User: The target is a transmembrane transcriptional regulator from Nitratireductor, possibly just one domain of it.

Its sequence is: MLVVAGAAAGFWAGQQGFGGGETLAALDVVGEAVAAHQVYAAEKLHVVEVGASERSHLVGWLSNRVGTRLVAPDLQAEGFDLMGGRLLPSGGKAAAQFMYEDPSGERVSLYVAHCVKGETTGFRLFEDEGGRAFYWQEEGFAYTVAGAISEKRLLEIANVTYRQLLAGR

The starting nanobody is: EVQLVESGGGLVQPGGSLRLSCAASGGTSGKIRIGWFRQAPGKEREFVAAILSSRRLKAYADSVKGRFTISADNSKNTAYLQMNSLKPEDTAVYYCAKALSFDSEDWGQGTLVTVSS

The two are predicted to dock like this:
Amino acid sequence: MLVVAGAAAGFWAGQQGFGGGETLAALDVVGEAVAAHQVYAAEKLHVVEVGASERSHLVGWLSNRVGTRLVAPDLQAEGFDLMGGRLLPSGGKAAAQFMYEDPSGERVSLYVAHCVKGETTGFRLFEDEGGRAFYWQEEGFAYTVAGAISEKRLLEIANVTYRQLLAGR
Amino acid sequence: EVQLVESGGGLVQPGGSLRLSCAASGGTSGKIRIGWFRQAPGKEREFVAAILSSRRLKAYADSVKGRFTISADNSKNTAYLQMNSLKPEDTAVYYCAKALSFDSEDWGQGTLVTVSS
Repeated sequence: MLVVAGAAAGFWAGQQGFGGGETLAALDVVGEAVAAHQVYAAEKLHVVEVGASERSHLVGWLSNRVGTRLVAPDLQAEGFDLMGGRLLPSGGKAAAQFMYEDPSGERVSLYVAHCVKGETTGFRLFEDEGGRAFYWQEEGFAYTVAGAISEKRLLEIANVTYRQLLAGR
Repeated sequence: EVQLVESGGGLVQPGGSLRLSCAASGGTSGKIRIGWFRQAPGKEREFVAAILSSRRLKAYADSVKGRFTISADNSKNTAYLQMNSLKPEDTAVYYCAKALSFDSEDWGQGTLVTVSS
């Protein structure tokens, strides 16, 4: 079963009459994800805590700290290689960031954090002056894919990431 | 405590523009989480746009993207919704909401926008 990508309408569908708390709450998580991306995507030497050469350790460690089985998606078909990841705070709990880079030096990140309500959502696009992010929720966790690349490319990455999460990778 | 006051609604012809304001009092400066929602007669309330003002992080419903612009003025604790190229289907009561926590929010009273030829 595929999650319908992109439109805010899918995200809104469960918000009868007084809906919107989930969208407003998402601002905080997406804000943290975008802030982390902007800080670490600008690094040259200290981009990650654990590199992709230690992928088993990276994924296992972050899964244990976040409290769910994480997947560092394979984005090579989308032109991105995993650089590694790091542990970050989100709302007083542990969050994980996986950082990716393409051959031109463009970076995207996947940020995984707890969310208060774990309803499954479709993707929602958030944008600021520095870039954009697609956000979704699945089983109590919030996922944000952030980067300065085009909306079309970032949506492709979000879709690939989601499919790999469902497959258990 | 945050109190929300919407203004700027009115009657406008198709293709026209309006600017809605949502003034929030008592909130923390520099970090305003405000969204705009609307409810047309006989329909459910729907999301329009949201902003995290500290980062200018924005989201829009597909139906308004490219026509509406959300913004904020932190010095006035006010969020704005600039509505351009208005269509009859944009007719609704527009509400602003401010997040109090992950699962609660305050709502304003609403401001009516009518787009009619």

Where does the nanobody sit?

Expert: It is modelled against a largely helical stretch of the target, from Gly20 to Gln38, and a strand from Arg124 to Asp128. Numbering is sequential along each chain, with no antibody scheme. All structures and outcomes here are predictions, and none rests on a measurement.

User: What does L57V+F102L do as a first step?

Expert: It ranks far worse than the start. The binder's Leu57 in CDR2 lies between helix and strand, against target Val30, Phe126 and Glu127, while Phe102 in CDR3 covers target Ala25, Val29 and Val116. Shrinking both may remove useful packing, but the variant has no reliable pose, and neither substitution can be singled out.

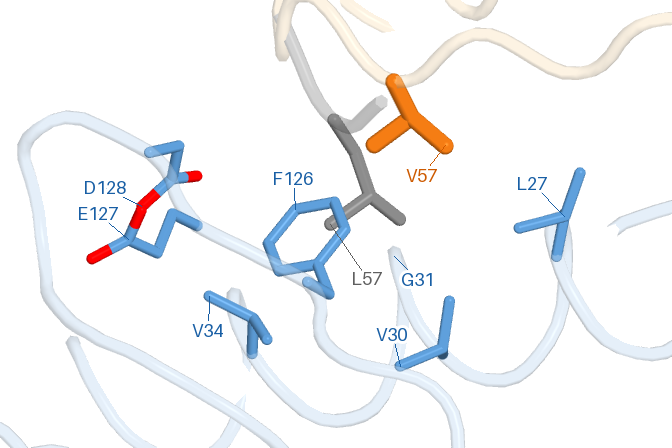
L57V, with the old side chain gray, the new one orange, and target residues including Val30, Phe126 and Glu127 blue. Dashes in these pictures mark polar contacts in a single prediction; a bond that most other predictions lack is treated as absent in the text.

User: What about A99R?

Expert: It is predicted to be tolerated, ranking about level with the start. In CDR3, Ala99 touches target Leu24, and arginine reaches Ala25 too. The backbone of binder Tyr60 also gains a hydrogen bond to target Arg124. There seems to be room for a long, flexible side chain, but the start remains the running best.

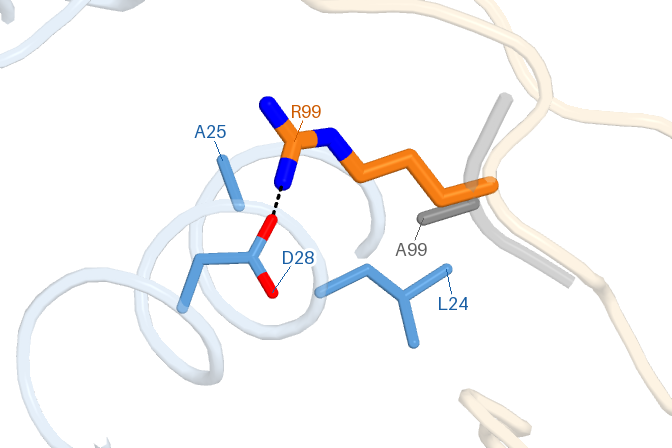
A99R beside target Leu24, Ala25 and Asp28.

User: And R55M?

Expert: Predicted affinity decreases. Arg55 in CDR2 rests on target Gly31 and Ala35 and hydrogen bonds to Gln38. Methionine keeps only Ala35, and the nanobody shifts, trading contacts elsewhere. Arginine's polar tip may help hold it in register along the helix.

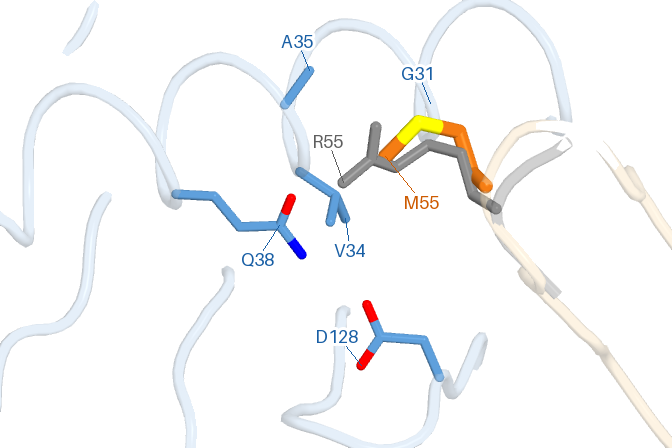
R55M near target Gly31, Ala35 and Gln38.

User: How does L52I+K58L fare?

Expert: It underperforms badly in silico. Within CDR2, Leu52 meets target Leu27, and Lys58 forms a backbone-to-backbone hydrogen bond with target Glu127. Leucine could in principle keep that bond, but the variant cannot be placed with confidence, so the cause is unresolved.

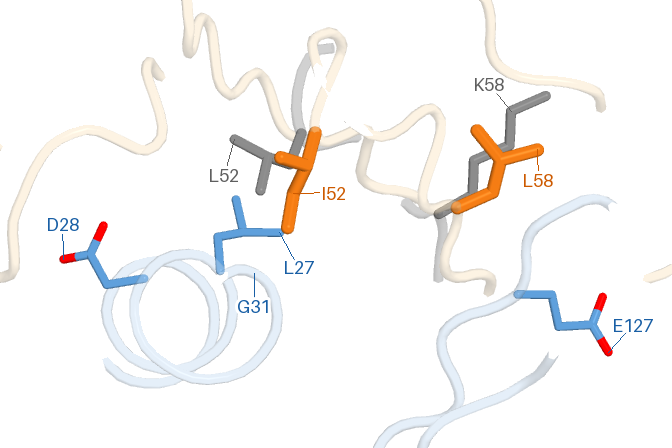
L52I+K58L with target Leu27, Asp28, Gly31 and Glu127.

User: What happens with I34M?

Expert: It outperforms the start in silico and becomes the running best. Ile34 in CDR1 only grazes target Leu24, whereas methionine brushes Leu27 as well. Binder Asp103 also comes to rest against target Lys117. An unbranched side chain may let the loops settle better, though such faint contacts do not fully explain the gain.

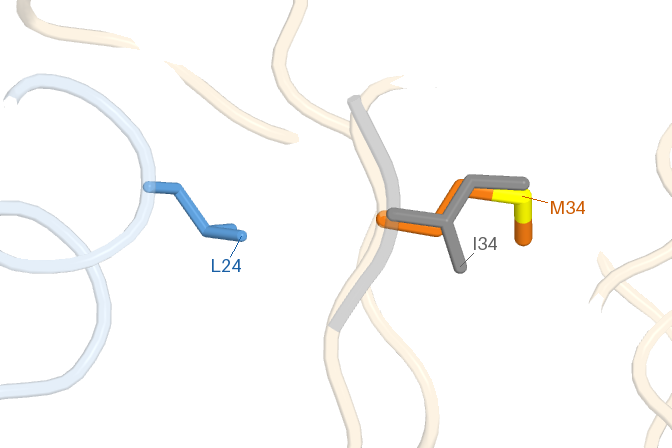
I34M beside target Leu24.

User: And M34W at the same position?

Expert: Predicted affinity is essentially unchanged, so Met34 stays. Tryptophan merely skims target Leu24. Elsewhere, gains such as binder Leu57 meeting target Asp128 may offset losses such as binder Ala50 leaving target Leu27.

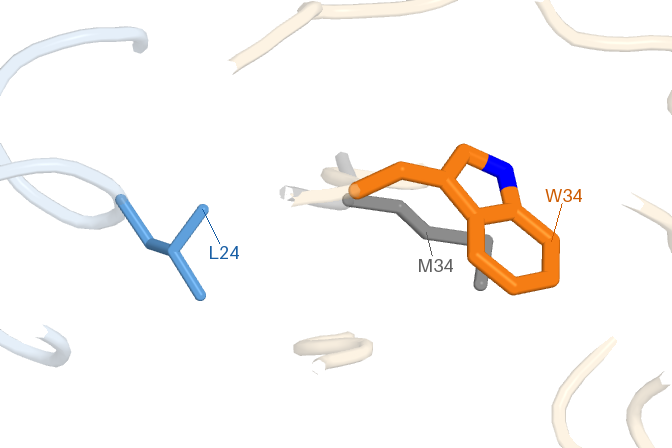
M34W beside target Leu24.

User: What does A99W+D103P do?

Expert: This CDR3 pair is predicted to be severely damaging. Trp99 keeps target Leu24, adds Leu27 and hydrogen bonds to Asp28. However, Pro103 loses the packing and backbone hydrogen bond that aspartate makes with target Lys117. Proline may constrain the loop, or tryptophan may be too bulky; this step cannot separate the two.

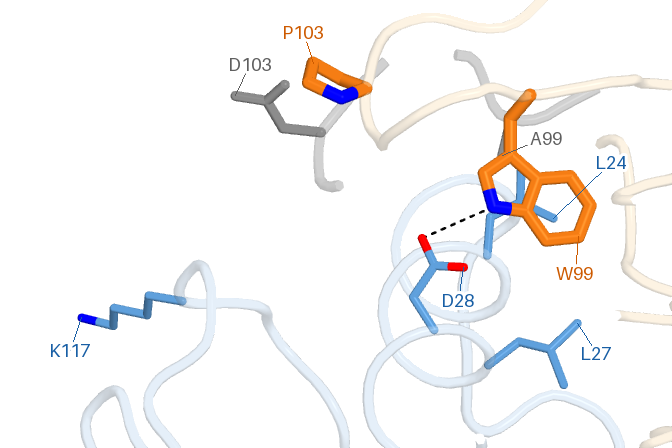
A99W+D103P with target Leu24, Leu27, Asp28 and Lys117.

User: How about R33K+L52I?

Expert: It ranks far worse than the running best. Lys33 in CDR1 retains the salt bridge to target Asp28, though its packing moves from Asp28 to Leu27, and binder Ile52 still meets target Leu27. Binder Asp103 loses its packing against target Lys117. These modest changes explain little, but suggest that shape matters even when charge and hydrophobicity are conserved.

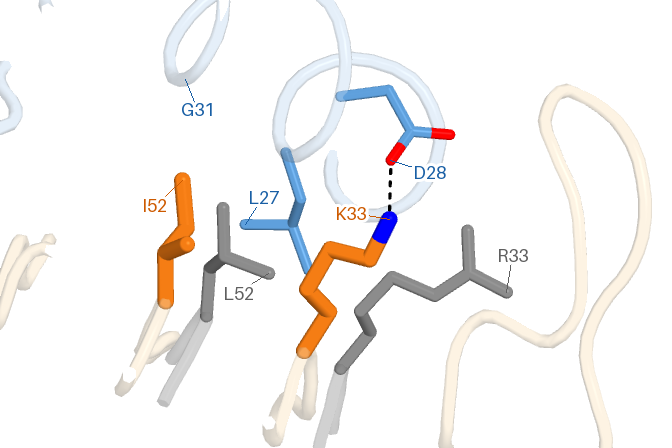
R33K+L52I near target Leu27, Asp28 and Gly31.

User: And R55Y+D103E?

Expert: Predicted affinity decreases sharply. Binder Tyr55 still covers target Gly31 and Ala35 but lacks the hydrogen bond to Gln38, as methionine does. Binder Glu103 touches target Val116 in place of Lys117, and the salt bridge from framework Lys65 to target Glu151 disappears. Lost polar pairings plausibly outweigh the new contacts elsewhere, with either substitution possibly responsible.

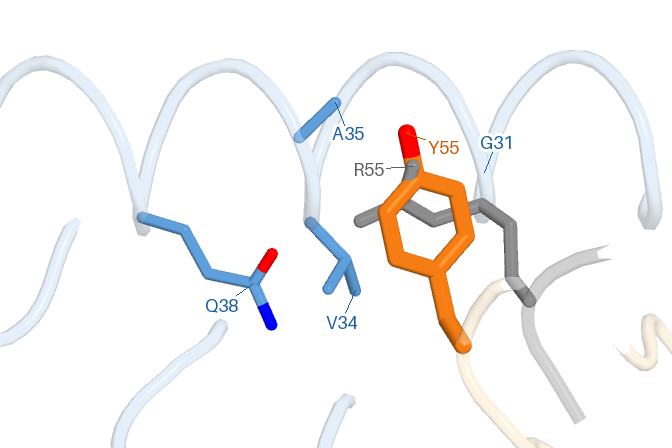
R55Y against target Gly31, Val34, Ala35 and Gln38.

User: What comes of D103W+E105Q?

Expert: It underperforms the running best in silico. In CDR3, Trp103 spreads over target Val116 and Lys117 but loses the backbone hydrogen bond, while Gln105 gives up glutamate's glancing contact with that lysine. Removing two negative charges near a positive one may cost more than the added packing returns.

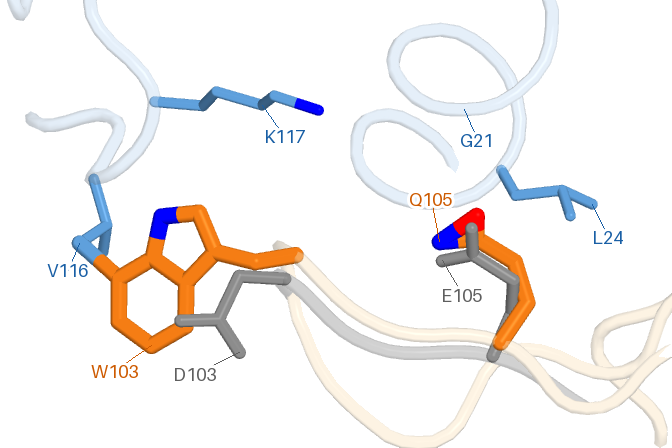
D103W+E105Q with target Gly21, Leu24, Val116 and Lys117.

User: What about L57F?

Expert: It is predicted to be highly damaging, and no dependable pose emerges. The binder's leucine fits among target Val30, Phe126 and Glu127, where a rigid aromatic ring is probably too large. Because this substitution comes alone, it suggests that hydrophobicity is not enough here.

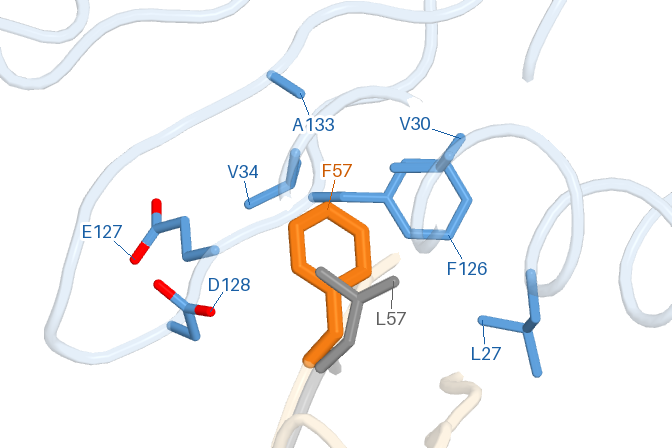
L57F among target residues including Val30, Val34 and Phe126.

User: And R33L?

Expert: Predicted affinity decreases steeply. Binder Arg33 lies against target Asp28 and forms a salt bridge with it, whereas leucine touches Leu27 instead. The likely cost is leaving a carboxylate at the interface without its positive partner.

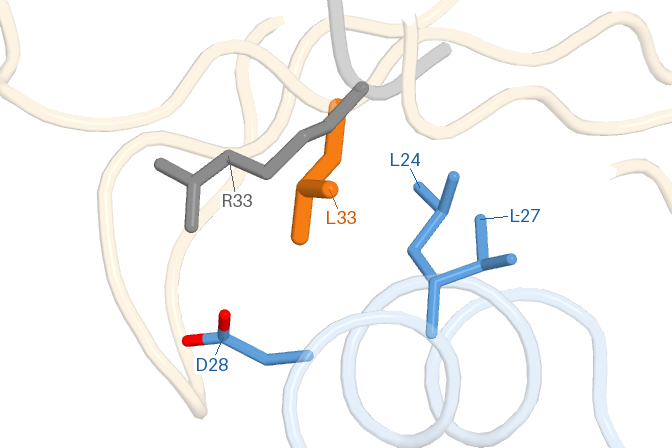
R33L near target Leu24, Leu27 and Asp28.

User: How does I32L+A99R turn out?

Expert: It is predicted to be advantageous, and both substitutions join Met34 in the running best. Position 32 in CDR1 has no lasting target contact before or after. Binder Arg99 again spans target Leu24 and Ala25, while binder Arg56 loses its salt bridge to target Glu129. Since A99R alone is neutral in the starting design, the gain may come from Leu32 shaping the loop, or from arginine working with Leu32 or Met34.

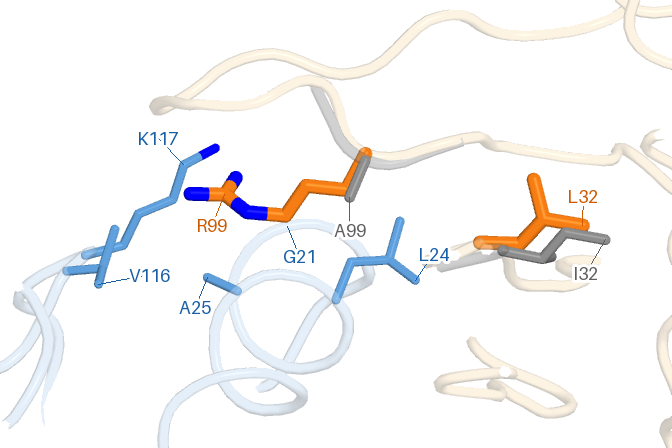
I32L+A99R with target residues including Leu24, Ala25 and Lys117.

User: What does A59N do?

Expert: It ranks far worse. Ala59 in CDR2 sits against target Arg124 and Phe126. Asparagine adds hydrogen bonds to target Arg124 and the Leu125 backbone, but framework Phe47 loses target Arg124, and framework Lys65 loses a salt bridge to target Glu127. The new bonds may not repay burying an amide and disturbing its neighbours.

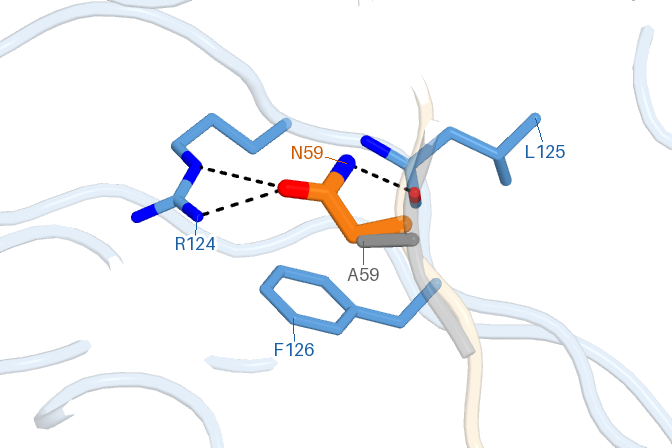
A59N against target Arg124, Leu125 and Phe126.

User: What about I51P+E105Y?

Expert: In silico, it underperforms by a wide margin. Ile51 in CDR2 only brushes target Leu27, and binder Glu105 lightly touches target Gly21, Leu24 and Lys117. Proline could distort the strand leading into CDR2, or tyrosine could crowd the interface, but without a trustworthy pose both ideas are conjecture.

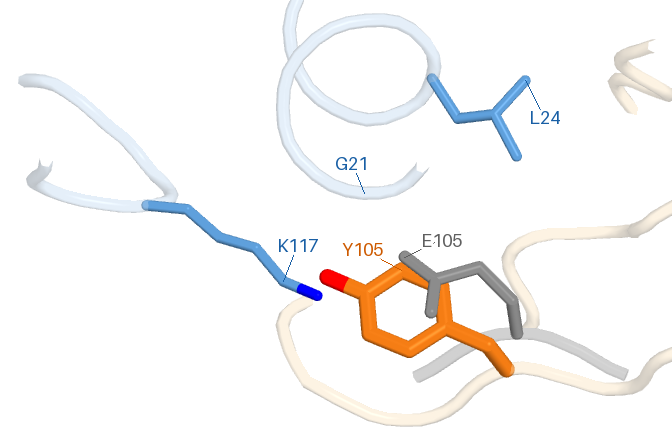
E105Y, laid onto the earlier design's pose, near target Gly21, Leu24 and Lys117.

User: And M34E+A50N?

Expert: The pair is predicted to be very damaging. Binder Met34 lies near target Leu24 and Leu27, and Ala50 in CDR2 rests on that same Leu27. A charge and an amide probably suit this hydrophobic patch poorly, though the variant yields no reliable pose to check.

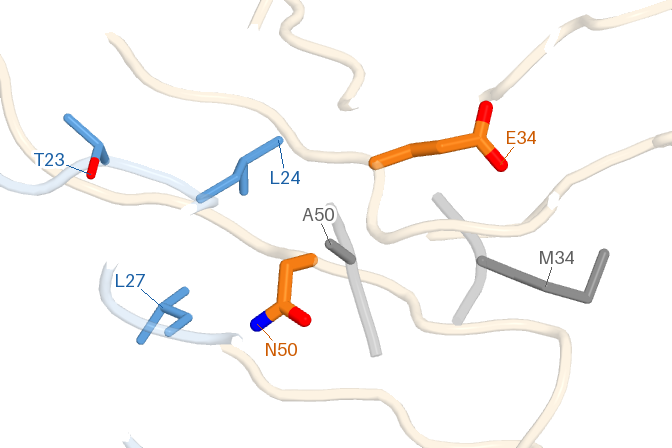
M34E+A50N near target Thr23, Leu24 and Leu27.

User: Which design is best overall?

Expert: The one carrying I32L+I34M+A99R, which ranks far better than the start and has a confidently predicted interface.

Its sequence is: EVQLVESGGGLVQPGGSLRLSCAASGGTSGKLRMGWFRQAPGKEREFVAAILSSRRLKAYADSVKGRFTISADNSKNTAYLQMNSLKPEDTAVYYCAKRLSFDSEDWGQGTLVTVSS

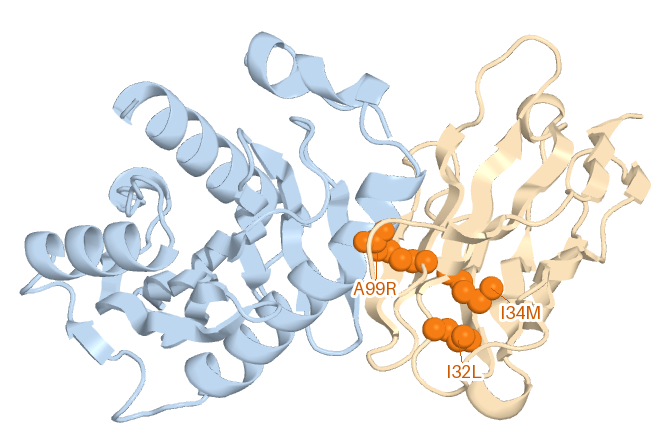
The final complex, with the target pale blue, the binder pale orange, and the side chains changed by I32L+I34M+A99R as orange spheres.

User: What does this target want from a binder?

Expert: Along the helix, the predictions favor arginine at binder position 33 to pair with target Asp28, and at 55 to reach target Gln38 and Asp128. Nonpolar binder Ala50 and Leu52 cover target Leu27, while framework Phe37 and Phe47 meet target Gly20 and Thr23.

Along the strand, they favor leucine at binder position 57 and a small alanine at 59, both against target Phe126. The backbones of binder Lys58 and Tyr60 bond to target Glu127 and Arg124, and binder Lys65 pairs with target Glu127 and Glu151.

The predicted gains come at the margins, from methionine at binder position 34 and from Leu32 together with Arg99. The predictions argue against replacing Arg33 or Arg55 with nonpolar residues and against enlarging Leu57 or Ala59. Less certainly, since the evidence comes from paired substitutions, they disfavor new prolines, isoleucine at 52, replacing Asp103, and polar side chains at 34 and 50 beside the target's leucines.